# Mutating a minibinder against a Chloroflexota peptidase-like protein

The target is a dipeptidyl aminopeptidase/acylaminoacyl-peptidase-like protein from Chloroflexota.

Target sequence: MTSFRRLAPFVLGLSLGAAVGPTVYRAAQAQRLMLFGMRQPLWRYPADLRLMAEDVEFPSQDGVTLRGWFIHRVNDDGTPAPAVVFVHGWPWNRCGNRAGATVLPDRTVDFLEPASALSNAGFHVLLFDLRNHGLSDASPPVTFGVNEARDVIGAVTMLRTRKDVDGARIGLIGYSMGANAALRAAPDCASIRSIVAVQPTSANVFAPNAARDVLGPAGPTLIRMGGLIHRAFGAPPFAAIAPAAWTPRLQDTDVLYIQGAGDRWGSLADVEAMAANTPRARPVIVAPSSERYGGYLYVVEHQAEIIAFFRETLGGESG

Starting binder: PSKEQLKEIFQEALELRDVFSKEKIDFIVEAFKEAGIYKEYKEFEEEHKDEVIEKDRKRDERES

This is the structural model for those sequences.
């Protein structure tokens, strides 16, 4: 009751804004997603790919309850195996993205297929929902990687409690906001040995570009209003959501950057700056698709390359 | 937000006060109410009342 009442006047105000025209409606819905995230339905399950999975619940570094699926790797000789954690983008969930759930232009991105491939390659896999998304608890606002980095640390901390997980050999695959969170978390968590960072983005790049894409030519001006509201709810300024400033701290972490050629929300220059500041960065992969989602889909389309990276960085010599 | 963070937020809102329509400014103020910082915002407005009045005048003249 109290939480519903606390949110109702503002939520009603966003809905009333929608009634005055299509651009205002889209602006109000985008603002709602920036503050509160989204509970997309789970639409694909480990059993659909005959994977053995455990429902898990664990605290973020700051105590927010997170939920997900832990897909076990069974070693014949009983030795611990490395793990890979998927860190989803905004406003997705542990399954990835199912297109058409929001006003944001999007494509479907399936996490279960690459998760299955990684499991078959000898890795435990963790698929979990970040705060404000899926079945995890709410802690508004969405911060595009800043607070979500605590969720990544919480996920890794949970994996380190597992006897069958080699806690020194954990890799991450992060997407957009999840890539930002992964890059921010790793310096504070030695267990994180390698990261595939897919279309990470500074908020000063992403915000005006996404606003233009969603709202048209007025978007970059309107996002100044959206940014004020975002900060009023406790977010850092967009200038502080800047992975290139964080990546010098990735001294012992191998990072593979993937940037889509068609990513109108991010930019190759931004990702190249992140990579240039990353001591152990691989050459940036530019996915050749003209679609904004091209980098995200590259992972599904090029699973062998992703597996090879994690074998090299987490598992040593392949058998 | 900290006291200094609030001051930065309110200063930017003041700078935008004659950029946006009255309706958009009212919407920002409603968001401040929901975020629990309305009292602090009203105190900031009083501290800067001459600038608030001038910006509202410029916006109202442009829109009339």
């Amino acid at each position: 009751m109290t939480s519903f009442r606390r949110l109702a006047p503002f939520v009603l105000g966003l809905s009333l804004g929608a009634a005055v025209g299509p651009t205002v409606y889209r602006a109000a819905q985008a603002q709602r997603l920036m503050l509160f995230g989204m509970r997309q339905p789970l639409w694909r399950y480990p059993a659909d790919l005959r994977l053995m999975a455990e429902d898990v619940e664990f605290p973020s570094q700051d105590g927010v309850t997170l939920r997900g699926w832990f897909i076990h790797r069974v070693n014949d000789d009983g030795t611990p195996a490395p793990a890979v954690v998927f860190v989803h983008g905004w406003p997705w969930n542990r399954c990835g993205n199912r297109a058409g759930a929001t006003v944001l232009p999007d494509r479907t991105v399936d996490f279960l297929e690459p998760a299955s491939a990684l499991s078959n390659a000898g890795f435990h896999v963790l698929l979990f929902d970040l705060r404000n998304h899926g079945l995890s608890d709410a802690s508004p606002p969405v911060t595009f990687g800043v607070n979500e980095a605590r969720d990544v640390i919480g996920a890794v901390t949970m994996l380190r409690t597992r006897k069958d997980v080699d806690g020194a050999r954990i890799g991450l695959i992060g997407y957009s906001m999840g890539a930002n969170a992964a890059l921010r978390a790793a310096p504070d968590c030695a267990s994180i040995r390698s990261i595939v960072a897919v279309q990470p983005t500074s908020a000063n790049v992403f915000a005006p570009n996404a606003a233009r894409d969603v709202l048209g030519p007025a978007g970059p001006t309107l996002i100044r209003m959206g940014g004020l509201i975002h900060r009023a709810f406790g977010a850092p300024p967009f200038a502080a959501i800047a992975p290139a400033a964080w990546t010098p701290r990735l001294q012992d972490t191998d990072v593979l950057y993937i940037q889509g050629a068609g990513d109108r929300w991010g930019s190759l220059a931004d990702v190249e700056a992140m990579a240039a500041n990353t001591p152990r960065a691989r050459p940036v992969i530019v996915a050749p698709s003209s679609e904004r989602y091209g980098g995200y889909l590259y992972v599904v389309e090029h699973q062998a390359e992703i597996i090879a990276f994690f074998r090299e960085t987490l598992g040593g010599e392949s058998g | 937000p900290s006291k200094e963070q609030l001051k930065e937020i309110f200063q930017e809102a003041l700078e935008l006060r004659d950029v946006f329509s009255k309706e958009k400014i009212d919407f920002i103020v409603e968001a401040f109410k929901e975020a629990g910082i309305y009292k602090e915002y009203k105190e900031f407005e009083e501290e800067h009342k001459d600038e608030v009045i001038e910006k509202d005048r410029k916006r109202d003249e442009r829109e009339s």

All structures here were predicted, and every change in binding was computed from them rather than measured.

## 1. A35F and I37K

A35F in the binder's second helix and I37K in its third together reduced predicted binding. Neither this variant nor the starting design could be placed reliably on the target, so contacts offered no explanation. The start remained the incumbent.

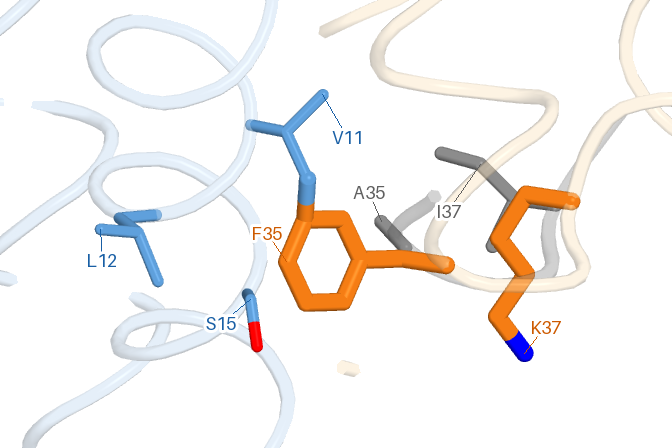
A35F and I37K near target Val11, Leu12 and Ser15, with the old binder overlaid on the new pose (old side chains gray, new orange, target residues blue). Throughout, dashed lines are the polar contacts of just the one model drawn; the text counts only contacts that most of the models share.

## 2. I28R and A31D

Predicted binding was reduced by I28R with A31D. Both mutations put charges in place of nonpolar side chains in the second helix, but the binder's position stayed too uncertain to trace the loss. The pair was dropped.

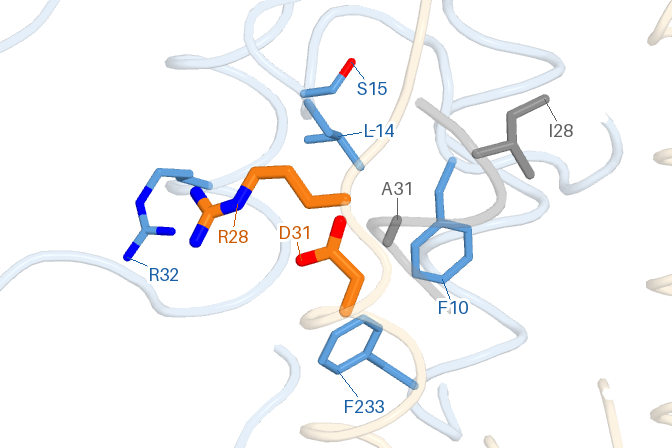
I28R and A31D near target Phe10, Leu14, Ser15, Arg32 and Phe233, with the old binder overlaid on the new pose.

## 3. E8D and I9F

Combining E8D and I9F in the first helix reduced predicted binding. One shortened an acidic side chain and the other introduced an aromatic ring. No dependable binding arrangement emerged to explain the result, and neither was kept.

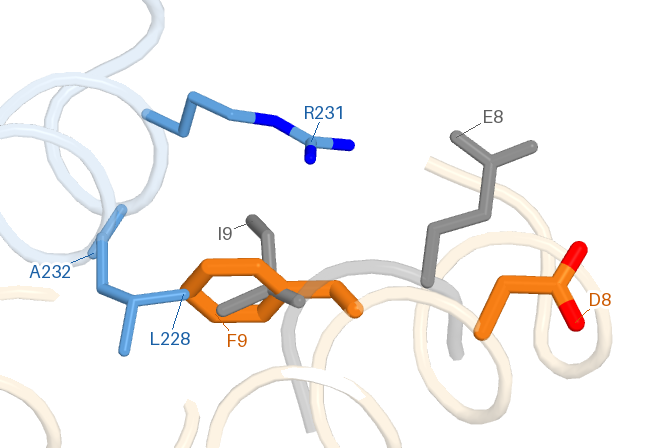
E8D and I9F beside target Leu228, Arg231 and Ala232.

## 4. E8P

With E8P, predicted binding was reduced. Proline lacks the backbone hydrogen that helical hydrogen bonding needs and may have disturbed the first helix, though the pose remained unresolved. The starting design stayed in place.

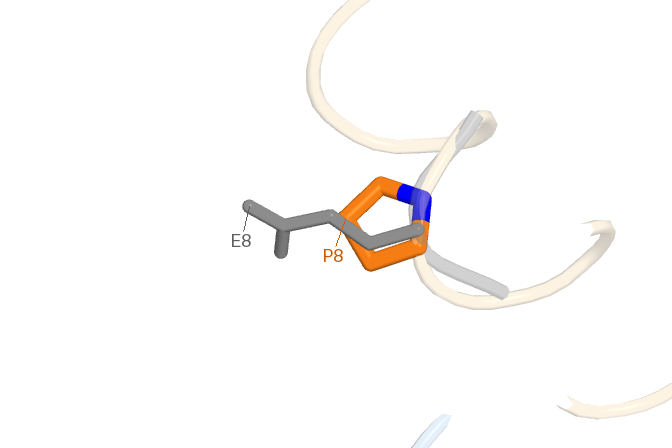
E8P, with the old binder overlaid on the new pose and no target residue near enough to draw.

## 5. K24M and F27Y

K24M and F27Y, both in the second helix, greatly improved predicted binding. The binder now adopted a credible pose, with Met24 against target Met225 and Tyr27 among target Val11, Leu12, Met225 and Ile229. Uncharged methionine plausibly suited this greasy surface better than lysine, although the mutations' separate contributions could not be read from this variant. It became the incumbent.

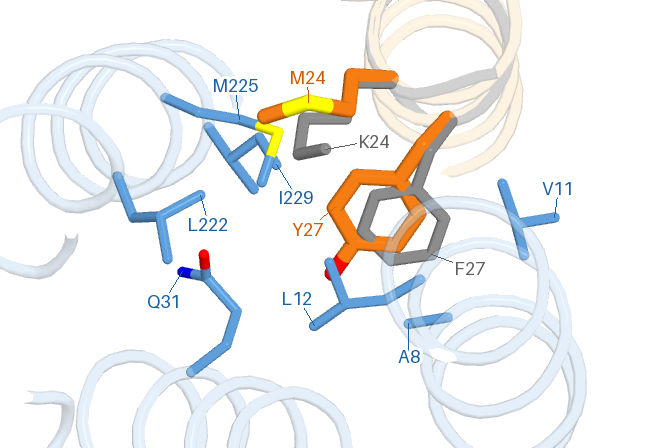
K24M and F27Y near target Val11, Leu12, Met225 and Ile229, with the old binder overlaid on the new pose.

## 6. P1A

At the binder's N-terminus, P1A reduced predicted binding. Pro1 had grazed target Arg231, Ala232 and Gly234, whereas alanine made no lasting contact. The pose moved and binder Tyr27 lost target Leu12, suggesting that the rigid proline had helped position the binder. Pro1 was retained.

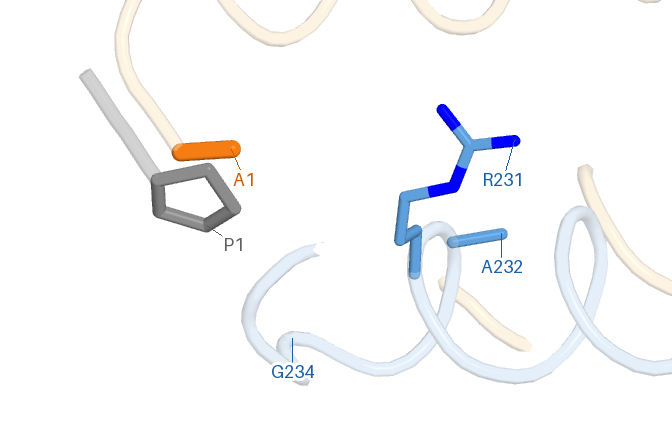
P1A beside target Arg231, Ala232 and Gly234.

## 7. F20N

Predicted binding was sharply reduced by F20N, in the loop between the first two helices. Phe20 had rested on target Thr221 and Met225, while asparagine only brushed Met225. The smaller, polar amide probably could not replace the ring's broad hydrophobic surface. The incumbent stood.

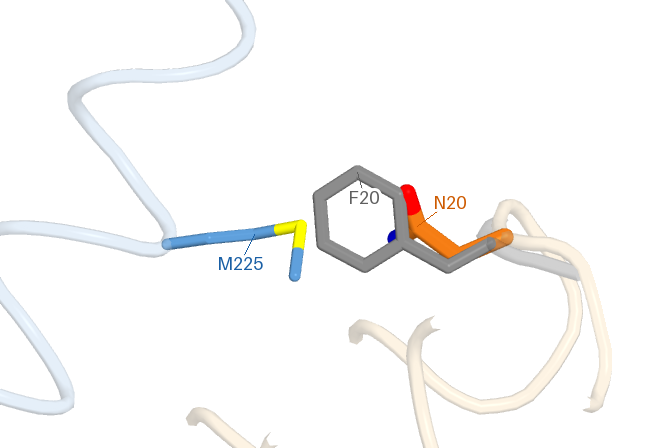
F20N beside target Met225, with the old binder overlaid on the new pose.

## 8. M24N

M24N reduced predicted binding. Asparagine still lay against target Met225, as methionine had, but the binder shifted and its Ile9 and Ile28 came away from target Leu228. A longer, nonpolar side chain here seemed to support packing elsewhere on the same target helix, and Met24 was kept.

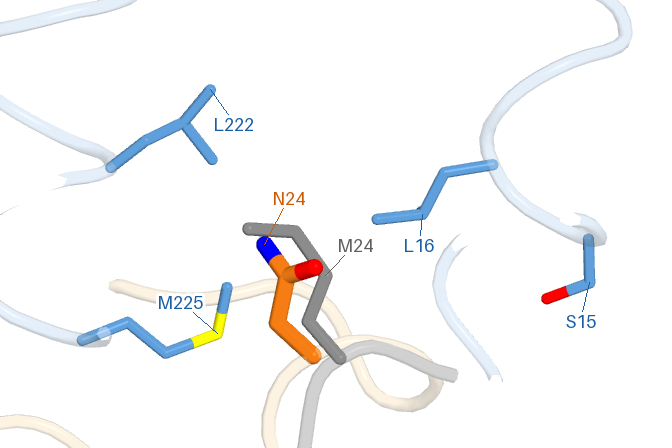
M24N near target Ser15, Leu16, Leu222 and Met225.

## 9. A13I and E34Y

Pairing A13I in the first helix with E34Y in the second strongly reduced predicted binding. Ile13 pressed on target Leu228, which alanine had only skimmed. Tyr34 met target Leu7, Pro9 and Phe10, replacing glutamate's faint contact with Phe233.

The pose changed, bringing binder Leu16 onto target Arg224 but taking binder Ile9 and Ile28 off Leu228. The added bulk may have displaced more useful packing than it supplied. Both mutations were discarded.

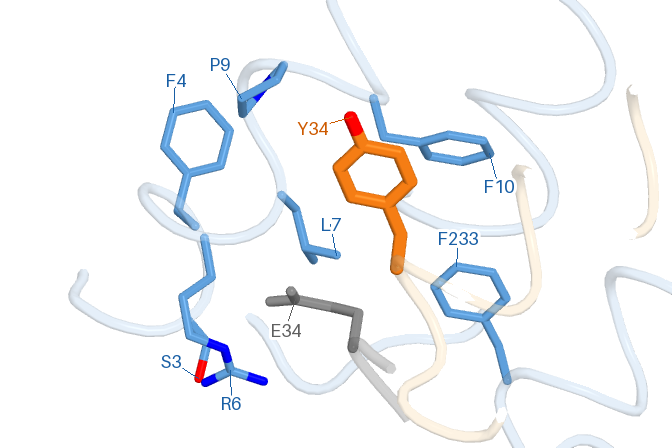
E34Y near target Leu7, Pro9, Phe10 and Phe233.

## 10. P1G and I9V

For P1G with I9V, predicted binding was greatly reduced. Glycine gave up proline's light contacts, and the binder moved. Val9 kept isoleucine's partners, target Leu228 and Arg231, and added Ala232. Losing proline may have contributed, as in variant 6, but valine's share was unknown. The incumbent was unchanged.

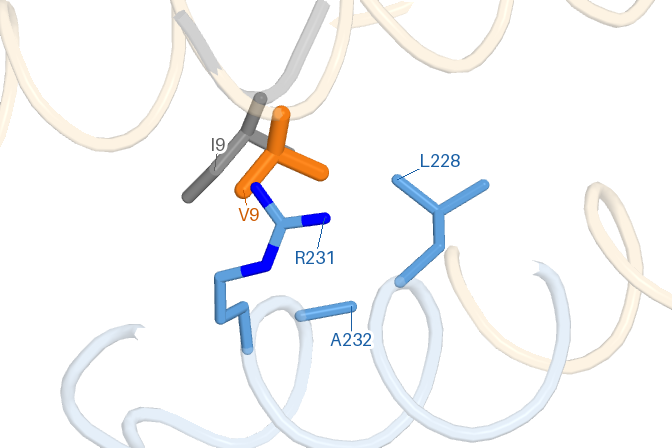
I9V beside target Leu228, Arg231 and Ala232.

## 11. Y27F and E34L

Y27F and E34L together reduced predicted binding. Phe27 held on to target Met225 and Ile229 but lost Val11 and Leu12. Leu34 settled against target Pro9 and Phe233, while the pose shifted and binder Ile28 left target Leu228. The new hydrophobic contacts apparently did not offset the losses, and the pair was set aside.

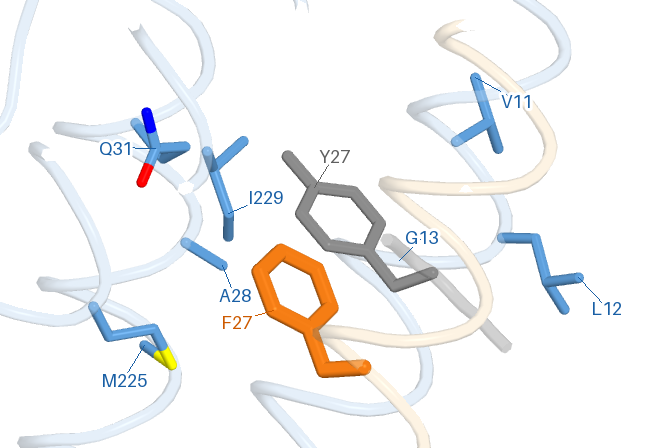
Y27F near target Val11, Leu12, Met225 and Ile229.

## 12. Y27H

When Y27H was made, predicted binding was reduced. Histidine reached target Leu16 but lost tyrosine's contacts with Val11, Leu12, Met225 and Ile229. Its smaller, more polar ring was probably a poorer match for these nonpolar side chains, so Tyr27 stayed.

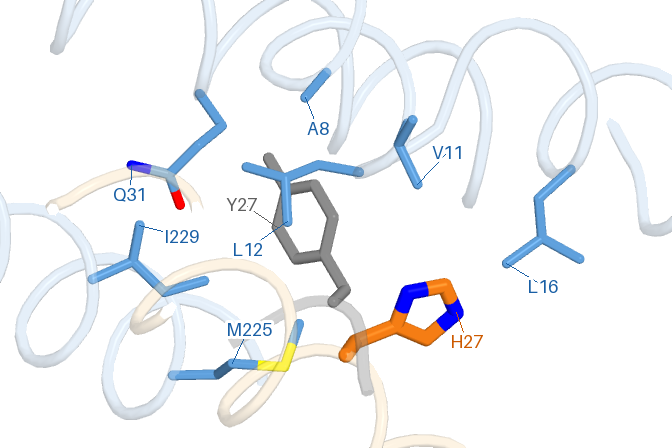
Y27H near target Val11, Leu12, Leu16, Met225 and Ile229.

## 13. E12S and E34M

E12S in the first helix, together with E34M, reduced predicted binding substantially. The binder no longer had a trustworthy pose. Glu12 had lain against target Leu228 and formed a salt bridge with Arg231, while Glu34 had only grazed Phe233. Short, neutral serine cannot form that bridge, which made it a plausible cause, though it was never tested alone. Neither mutation was carried forward.

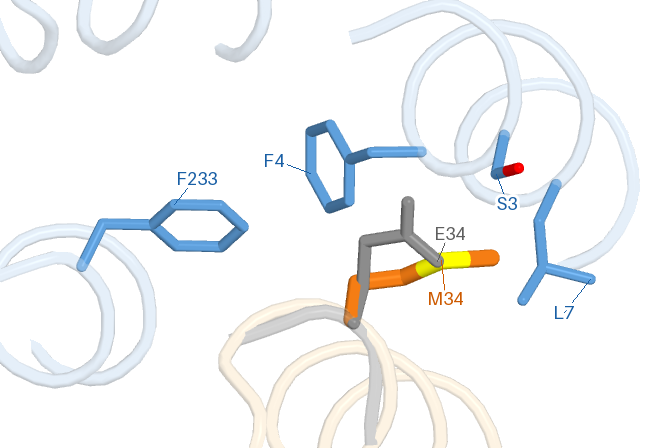
E34M near target Ser3, Phe4, Leu7 and Phe233, with the variant overlaid on the earlier design's pose.

## 14. Y27F

On its own, Y27F reduced predicted binding. The ring stayed on target Met225 and Ile229 but traded Val11 and Leu12 for Phe10 and Gly13, and binder Phe20 gained target Leu222. Tyrosine's hydroxyl was therefore favored, perhaps for how it seated the ring, although no hydrogen bond was identified to account for this. The incumbent kept Tyr27.

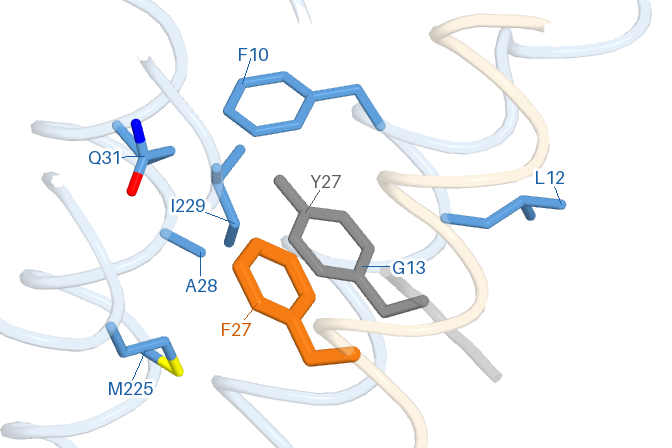
Y27F near target Phe10, Leu12, Gly13, Met225 and Ile229.

## 15. A31M

Predicted binding was improved by A31M in the second helix. Alanine had lain against target Ile229, and methionine kept that contact while extending to Phe233. Binder Leu16 also gained target Arg224. The flexible, nonpolar chain probably filled space that alanine had left open, and this variant became the incumbent.

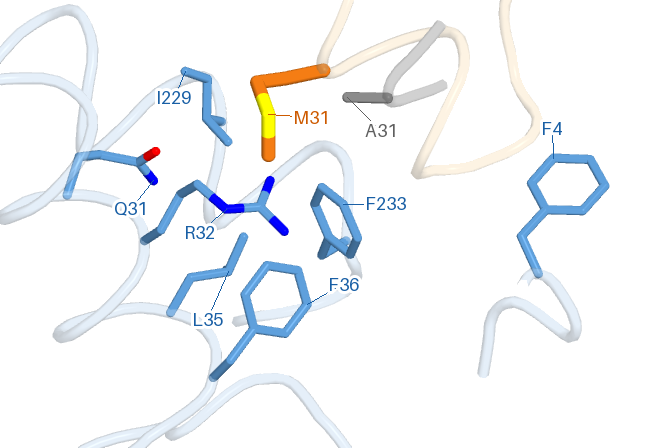
A31M near target Arg32, Leu35, Phe36, Ile229 and Phe233.

## The resulting design

The best design carried K24M, F27Y and A31M. Its predicted binding was greatly improved over the start, and its interface was modelled with confidence.

Final binder: PSKEQLKEIFQEALELRDVFSKEMIDYIVEMFKEAGIYKEYKEFEEEHKDEVIEKDRKRDERES

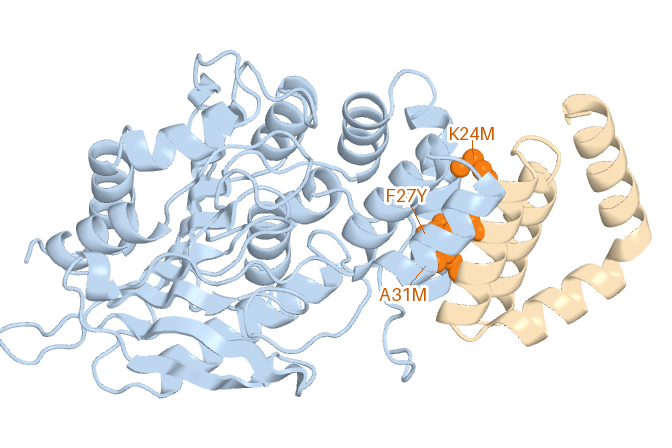
The final complex, with the target pale blue, the binder pale orange and the side chains that differ from the start as orange spheres.

## What the predictions favored on this target

The predictions favored hydrophobic packing along the target helix from Thr221 to Phe233. On the binder, this meant an aromatic Phe20 against target Thr221, Leu222 and Met225, and a long, nonpolar Met24 against Val24, Leu222 and Met225. Tyr27, preferred to phenylalanine or histidine, covered target Ala28, Met225 and Ile229, while flexible Met31 spanned Ile229 and Phe233.

Binder Ile9, Ile28 and Phe32 gathered around target Leu228, as did Glu12, whose negative charge paired with target Arg231. Binder Leu16, Glu23, Glu34, Ala35 and Ile37 completed the interface, though none was varied alone.

The predictions disfavored small polar residues at binder positions 20 and 24, and the loss of Pro1. Replacing Glu12 or putting a hydrophobic residue at position 34 also accompanied reduced predicted binding, but only in paired mutations. Extra contacts were no guarantee of improvement, particularly when the binder shifted and loosened its packing on target Leu228.